# Design review: a helical minibinder against a PadR-family regulator

The starting design was a 64-residue, three-helix minibinder aimed at a bacterial transcriptional regulator of the PadR family.

Target sequence: MNPSKELVAASSVSLVLSILSAGDSYGYEIIKTVDRISGGAWSWSEGMLYPVLHKLEKNGWISSYWRRGTGNRRRKYYRLEQEGKRALKAQKAEWLKVHSILMNSWPDEEEL

Starting design: SSEEEEEEIRRLYEFARRAIREAKRTGSVAAETFFHILLNQLIAYAPSNPRARRYVKELIRMAQ

Predicted starting complex, target first:
Amino acid sequence: MNPSKELVAASSVSLVLSILSAGDSYGYEIIKTVDRISGGAWSWSEGMLYPVLHKLEKNGWISSYWRRGTGNRRRKYYRLEQEGKRALKAQKAEWLKVHSILMNSWPDEEEL
Amino acid sequence: SSEEEEEEIRRLYEFARRAIREAKRTGSVAAETFFHILLNQLIAYAPSNPRARRYVKELIRMAQ
């Protein structure tokens, strides 16, 4: 399954924040995590990921820093900031509100 | 077109079901978020498609 590029772009903010909530990470590792959790349904490229990271950093939801990664190369690591944690929490609260509304608003088909 | 919609609804359901099971098994916040993303897409079909409504309810119950 390969979802539309528009869907991936619209959803990628929440997913990146969620990945970083488990710990600081870098671009390649984020891409591999998306592939793993999606069972291969989503294959992100750096070209798809970088604009999302740029926007999140501009908003102050994540920050970046350089450190020595595996081997001798420096890698740009990303960290979830407090404002990003608040944004993720707010998004989850909204999803749960929608769930509650839907379960309470739709009668069971069997009862009708 | 109707056939394409039914296939997309089935696909969304199967991947969302897989994602929530993975999230519960591992505690992964990322897997949980992926589940919500897929569920939201499926919810978009629910106003006009009874199968989508049934799937949404099933998935919400799995997530509880």

The binder's second helix made most of the contacts. Its T33 hydrogen-bonded to target S18, its F34 and I37 lay against target W42, and its H36 met target W95. The third helix covered target H99, M103 and W106, while the first reached target M1 and A41. Every structure and outcome here reflects a prediction model's view of the interface, and none was measured in a lab.

Each mutant was built on the best design so far, called the baseline. Swaps always refer to binder positions.

## 1. F15L/N40H/P50K

For this binder, F15L/N40H/P50K was predicted to be binding-neutral. In the first helix, the smaller L15 kept target A41 but lost M1. H40 sat more fully against target W95 than asparagine had, and K50 only grazed target L112. The baseline stayed.

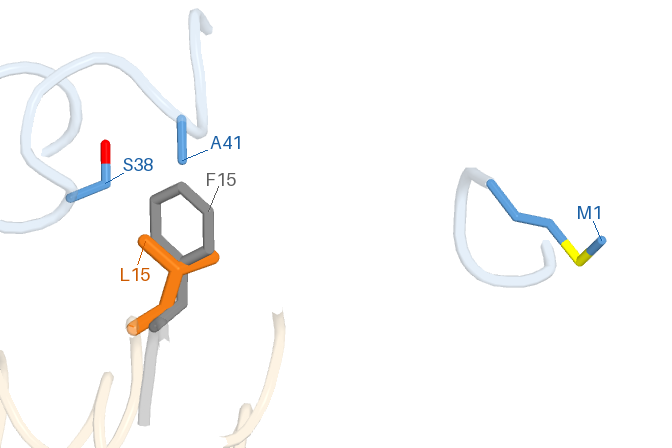
F15L near target M1, S38 and A41, with the old side chain gray, the new one orange and target residues blue. These views use one predicted model apiece and draw its polar contacts as dashes; the discussion ignores those that don't recur across predictions.

## 2. N40H

Variant N40H behaved in the model as a binder equivalent to the baseline and was not kept. The second-helix histidine ring met target W95 and V98, while binder F15 lost target M1. Broader contact at position 40 brought no net gain.

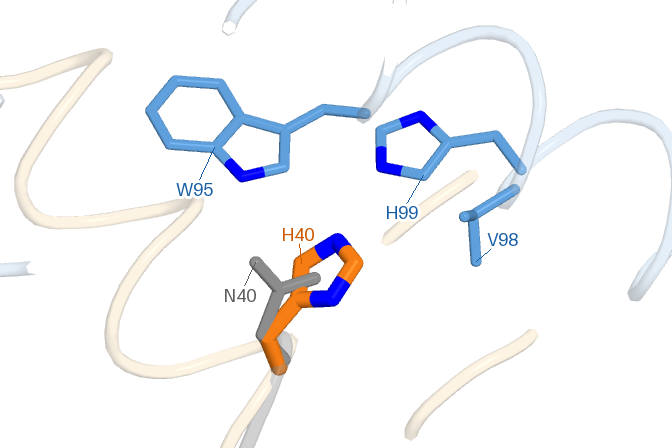
N40H beside target W95, V98 and H99.

## 3. A31E/I37K/Q41M

The A31E/I37K/Q41M mutant was predicted to be less able to bind and was dropped. Along the second helix, E31 pressed closer to target I37, K37 kept target S11 and W42, and M41 kept target L7. Placing charges against nonpolar side chains may have been costly, though no swap was isolated.

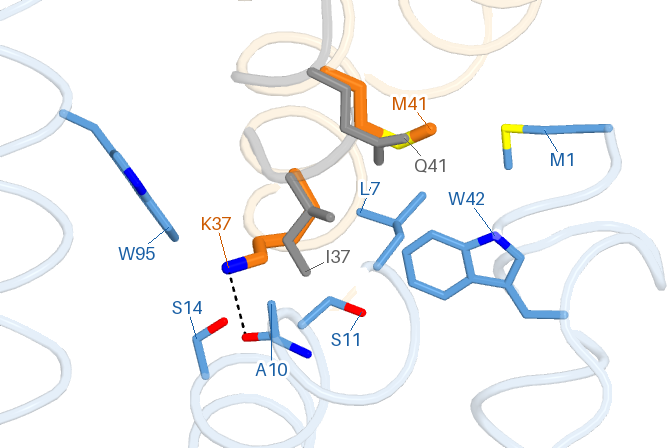
I37K and Q41M near target L7, S11 and W42.

## 4. P50K

Carrying P50K, the binder was expected to bind like the baseline. In the third helix, the proline had made no lasting target contact, whereas lysine formed a salt bridge with target E110. Such a peripheral charge pair may be worth little in water. The swap was not retained.

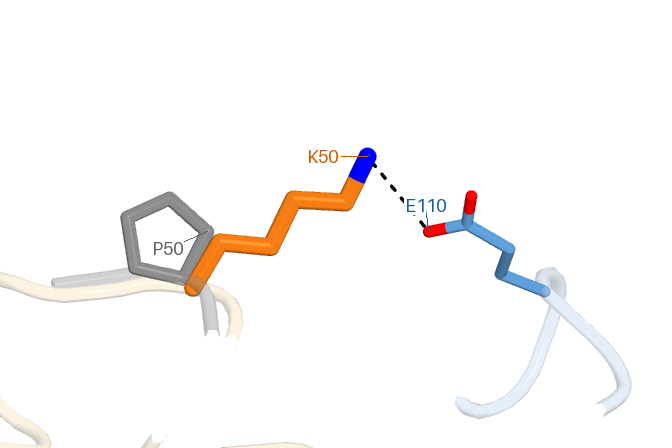
P50K and target E110.

## 5. R11E/F34W/K57F

R11E/F34W/K57F was computed to be binding-neutral, leaving the baseline in place. W34 kept phenylalanine's partners, target I37, S38 and W42, although binder I37 lost W42 and E11 only brushed target M1. F57 gave up lysine's backbone hydrogen bond to target W106 and salt bridge to D108, resting against M103, D108 and E109 instead.

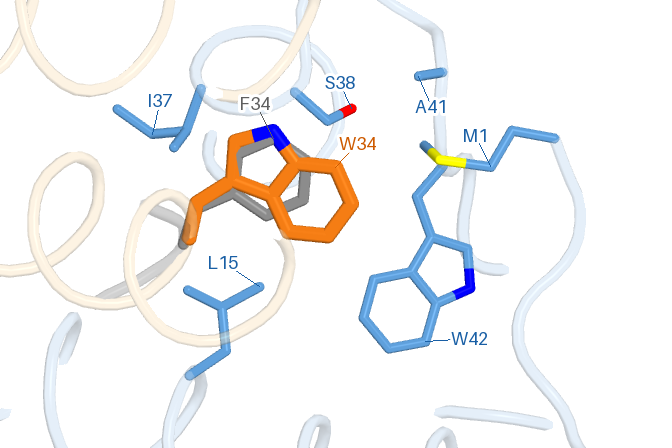
F34W among target I37, S38 and W42.

## 6. F34Y

F34Y behaved as a predicted equal of the baseline and was not adopted. Tyrosine met the same target I37, S38 and W42, suggesting that the site accepted an aromatic ring with or without a hydroxyl.

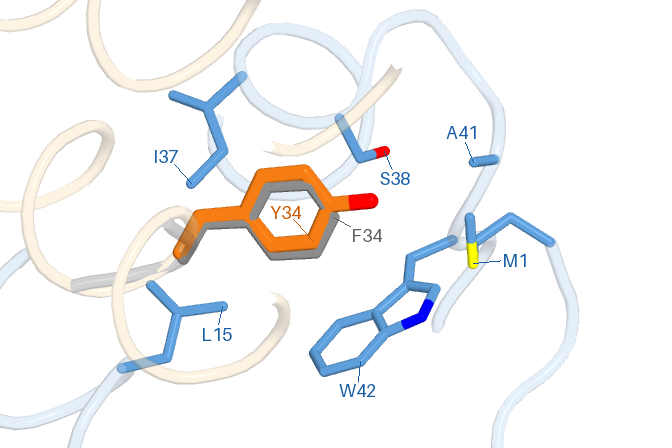
F34Y beside target I37, S38 and W42.

## 7. F34I

The F34I mutant was modelled as far less able to bind and was discarded. Isoleucine kept the same partners and added target L15, but binder A30 lost target I37 and binder F15 lost target M1. Since tyrosine and tryptophan had been tolerated, the site probably needed a broad, flat ring that a branched aliphatic side chain could not replace.

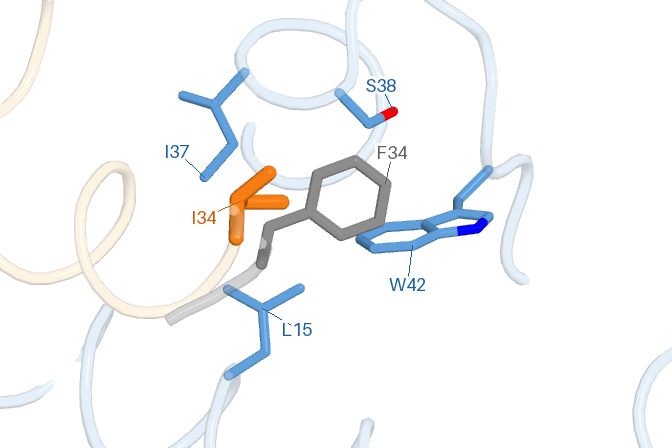
F34I among target L15, I37, S38 and W42.

## 8. R18L/V56Y/K57M

Carrying R18L/V56Y/K57M, the binder was predicted to bind far worse, so the baseline stood. Position 18 stayed clear of the target. Y56 left target W106 for L102 and a hydrogen bond with H99, while M57 kept only target M103.

The pose shifted. The first helix gained contacts with target N2, S4 and L7, but the second lost its V29, E32 and T33 contacts with target S18, K92 and S14, respectively. The bulky tyrosine may have displaced the binder, though it was never tried alone.

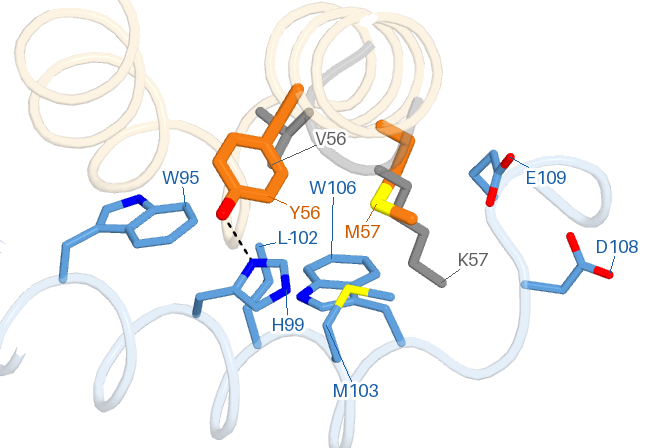
V56Y and K57M near target H99, L102, M103 and W106.

## 9. V56A

For this binder, V56A was predicted to help binding, and it became the baseline. Valine had rested on target W106, whereas alanine only skimmed L102. Binder R53 gained target E109, and binder K57 traded target W106 and the D108 salt bridge for L102 and a backbone hydrogen bond to S105. The smaller side chain plausibly let the third helix settle more favorably.

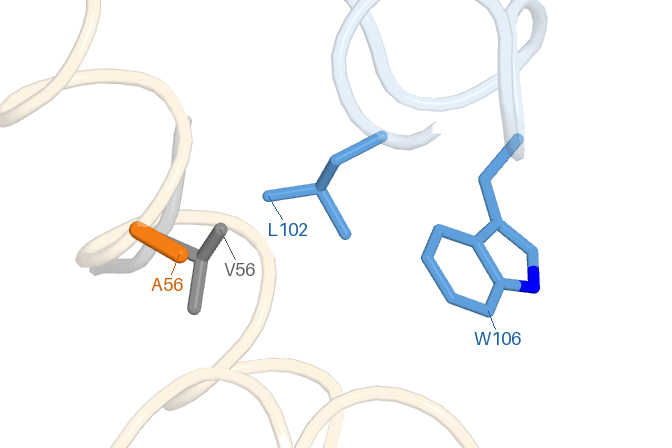
V56A beside target L102 and W106.

## 10. I37M/I43P/A46L

Variant I37M/I43P/A46L behaved as a severely compromised binder in the prediction and was dropped. M37 exchanged target W95 for L15, P43 lost target V98 but kept L102, and L46 stayed on target W106. Binder R53 and K57 lost their recent gains, though salt bridges formed to target R36 and D108. Proline may have distorted the second helix, but its effect was not isolated.

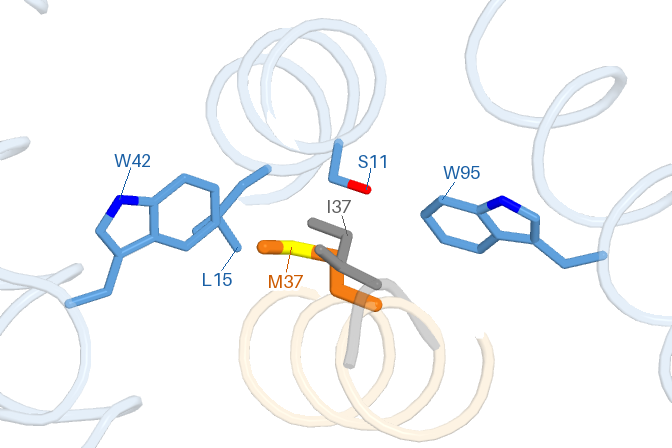
I37M among target S11, L15, W42 and W95.

## 11. N40H

On the V56A baseline, N40H was expected to leave the binder just as able to bind. Histidine, like asparagine, only grazed target W95, which fitted a marginal role for this position. The baseline was unchanged.

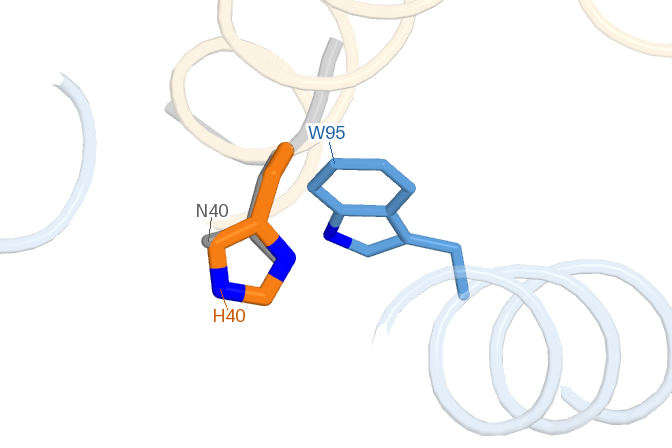
N40H next to target W95.

## 12. L39I

Carrying L39I, the binder was computed to bind worse, and leucine was retained. Leucine had lain against target H99, which isoleucine scarcely reached, although binder R11 picked up target M1. Branching closer to the backbone probably gave the wrong shape for this second-helix contact.

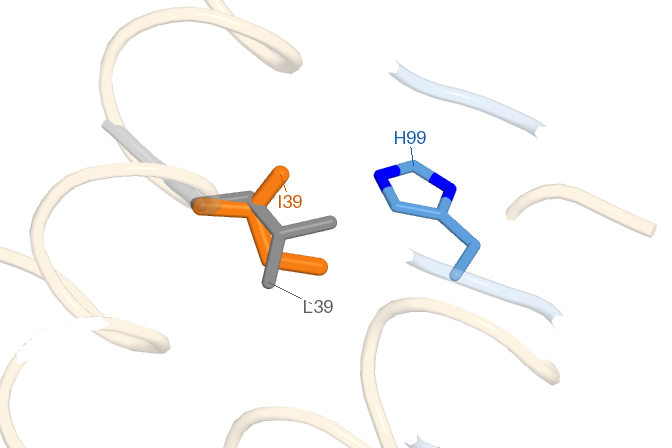
L39I and target H99.

## 13. R53I/K57W/R61F

R53I/K57W/R61F was predicted to hinder binding and was set aside. All three third-helix residues had formed salt bridges, R53 with target E109, and K57 and R61 with target E110. I53 and W57 touched only target W106, and F61 made no lasting contact. Losing positive charge opposite this acidic stretch was a likely cost.

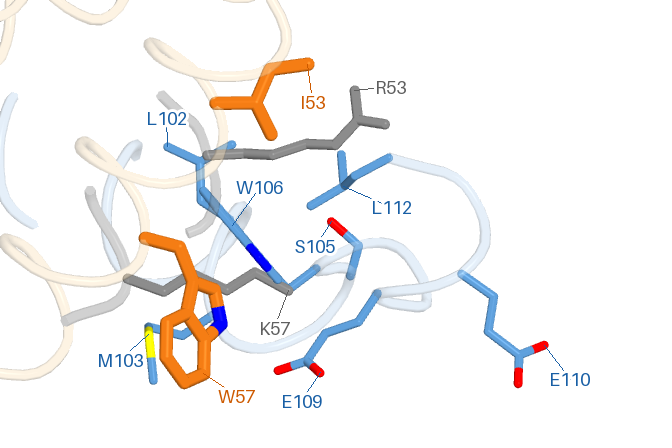
R53I and K57W near target W106, E109 and E110.

## 14. A30K/I60M/R61E

A30K/I60M/R61E behaved as a greatly compromised binder in the model and was rejected. It could not be placed reliably, so its contacts were uncertain. In the baseline, A30 had nestled against target I19 and I37, I60 had covered target H99, L102 and M103, and R61 had paired with target E110. Crowding at position 30 and charge repulsion at 61 were both possible causes.

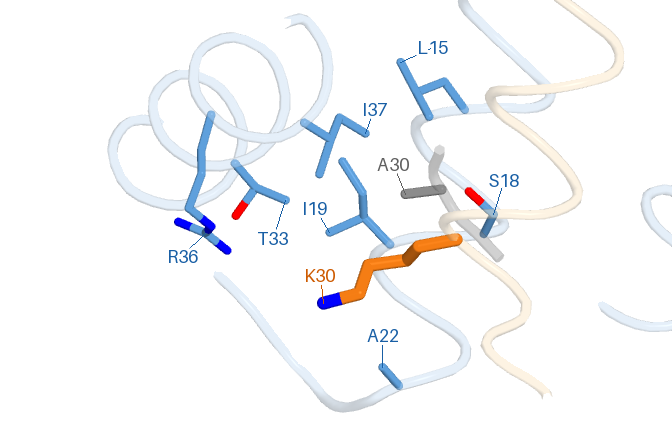
A30K near target I19 and I37.

## 15. A46W/P47Y/K57D

The A46W/P47Y/K57D mutant was predicted to be less able to bind and was not kept. W46 moved from target W106 to L102, and Y47, in a loop, reached target P107. D57 lost all of lysine's contacts, and binder R53 lost target W106 and E109. An acid facing target E110 may have been repelled, though the larger rings could also have contributed.

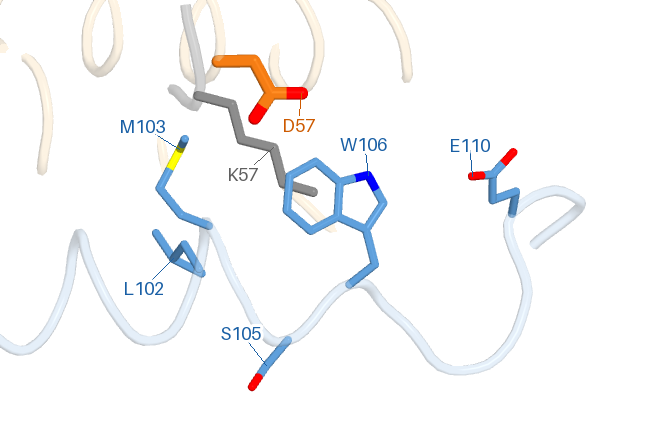
K57D near target M103, S105 and E110.

## 16. S28E/L38Q/N40H

Carrying S28E/L38Q/N40H, the binder was predicted to bind better, and all three swaps were kept. In the loop before the second helix, E28 formed a salt bridge with target R36, where serine had made no lasting contact. Q38 brushed target W42, which leucine had not, and H40 still only grazed target W95. N40H alone had been neutral, pointing toward S28E or L38Q, but neither was tested separately.

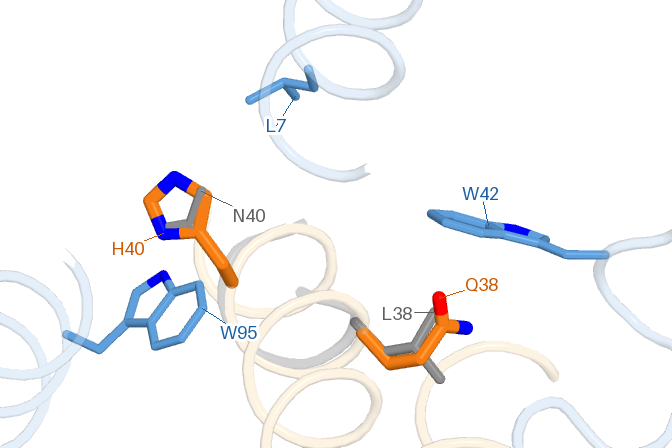
L38Q and N40H near target L7, W42 and W95.

## The resulting design

The best design carried S28E/L38Q/N40H/V56A. It was predicted to bind better than the start, with a confidently modelled interface.

Final sequence: SSEEEEEEIRRLYEFARRAIREAKRTGEVAAETFFHIQLHQLIAYAPSNPRARRYAKELIRMAQ

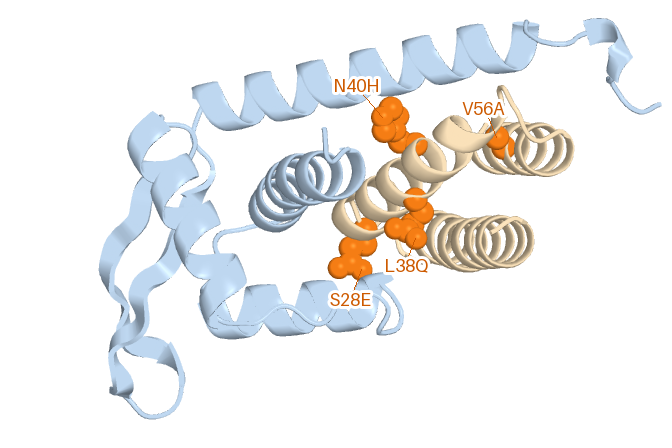
The whole final complex, with the target pale blue, the binder pale orange and side chains differing from the start as orange spheres.

## What this target wants

The predictions favored a largely nonpolar second-helix face, with an aromatic ring at binder position 34 against target I37, S38 and W42, and leucine at 39 against target H99. Binder A30, T33, H36, I37, I43 and I60 carried much of the remaining interface, though none was varied alone. Position 56 did best with a small side chain.

At the edges, the favored design set binder R53, K57 and R61 against target E109 and E110, and binder E28 against target R36. A new salt bridge did not guarantee a gain, as P50K showed, and one mutant lacking K57 was neutral.

The clearest swaps to avoid were isoleucine at 34 or 39. Evidence from combined swaps also argued, less firmly, against charges at 30 or 37, proline at 43, bulk at 56, and stripping or reversing the third helix's positive charge.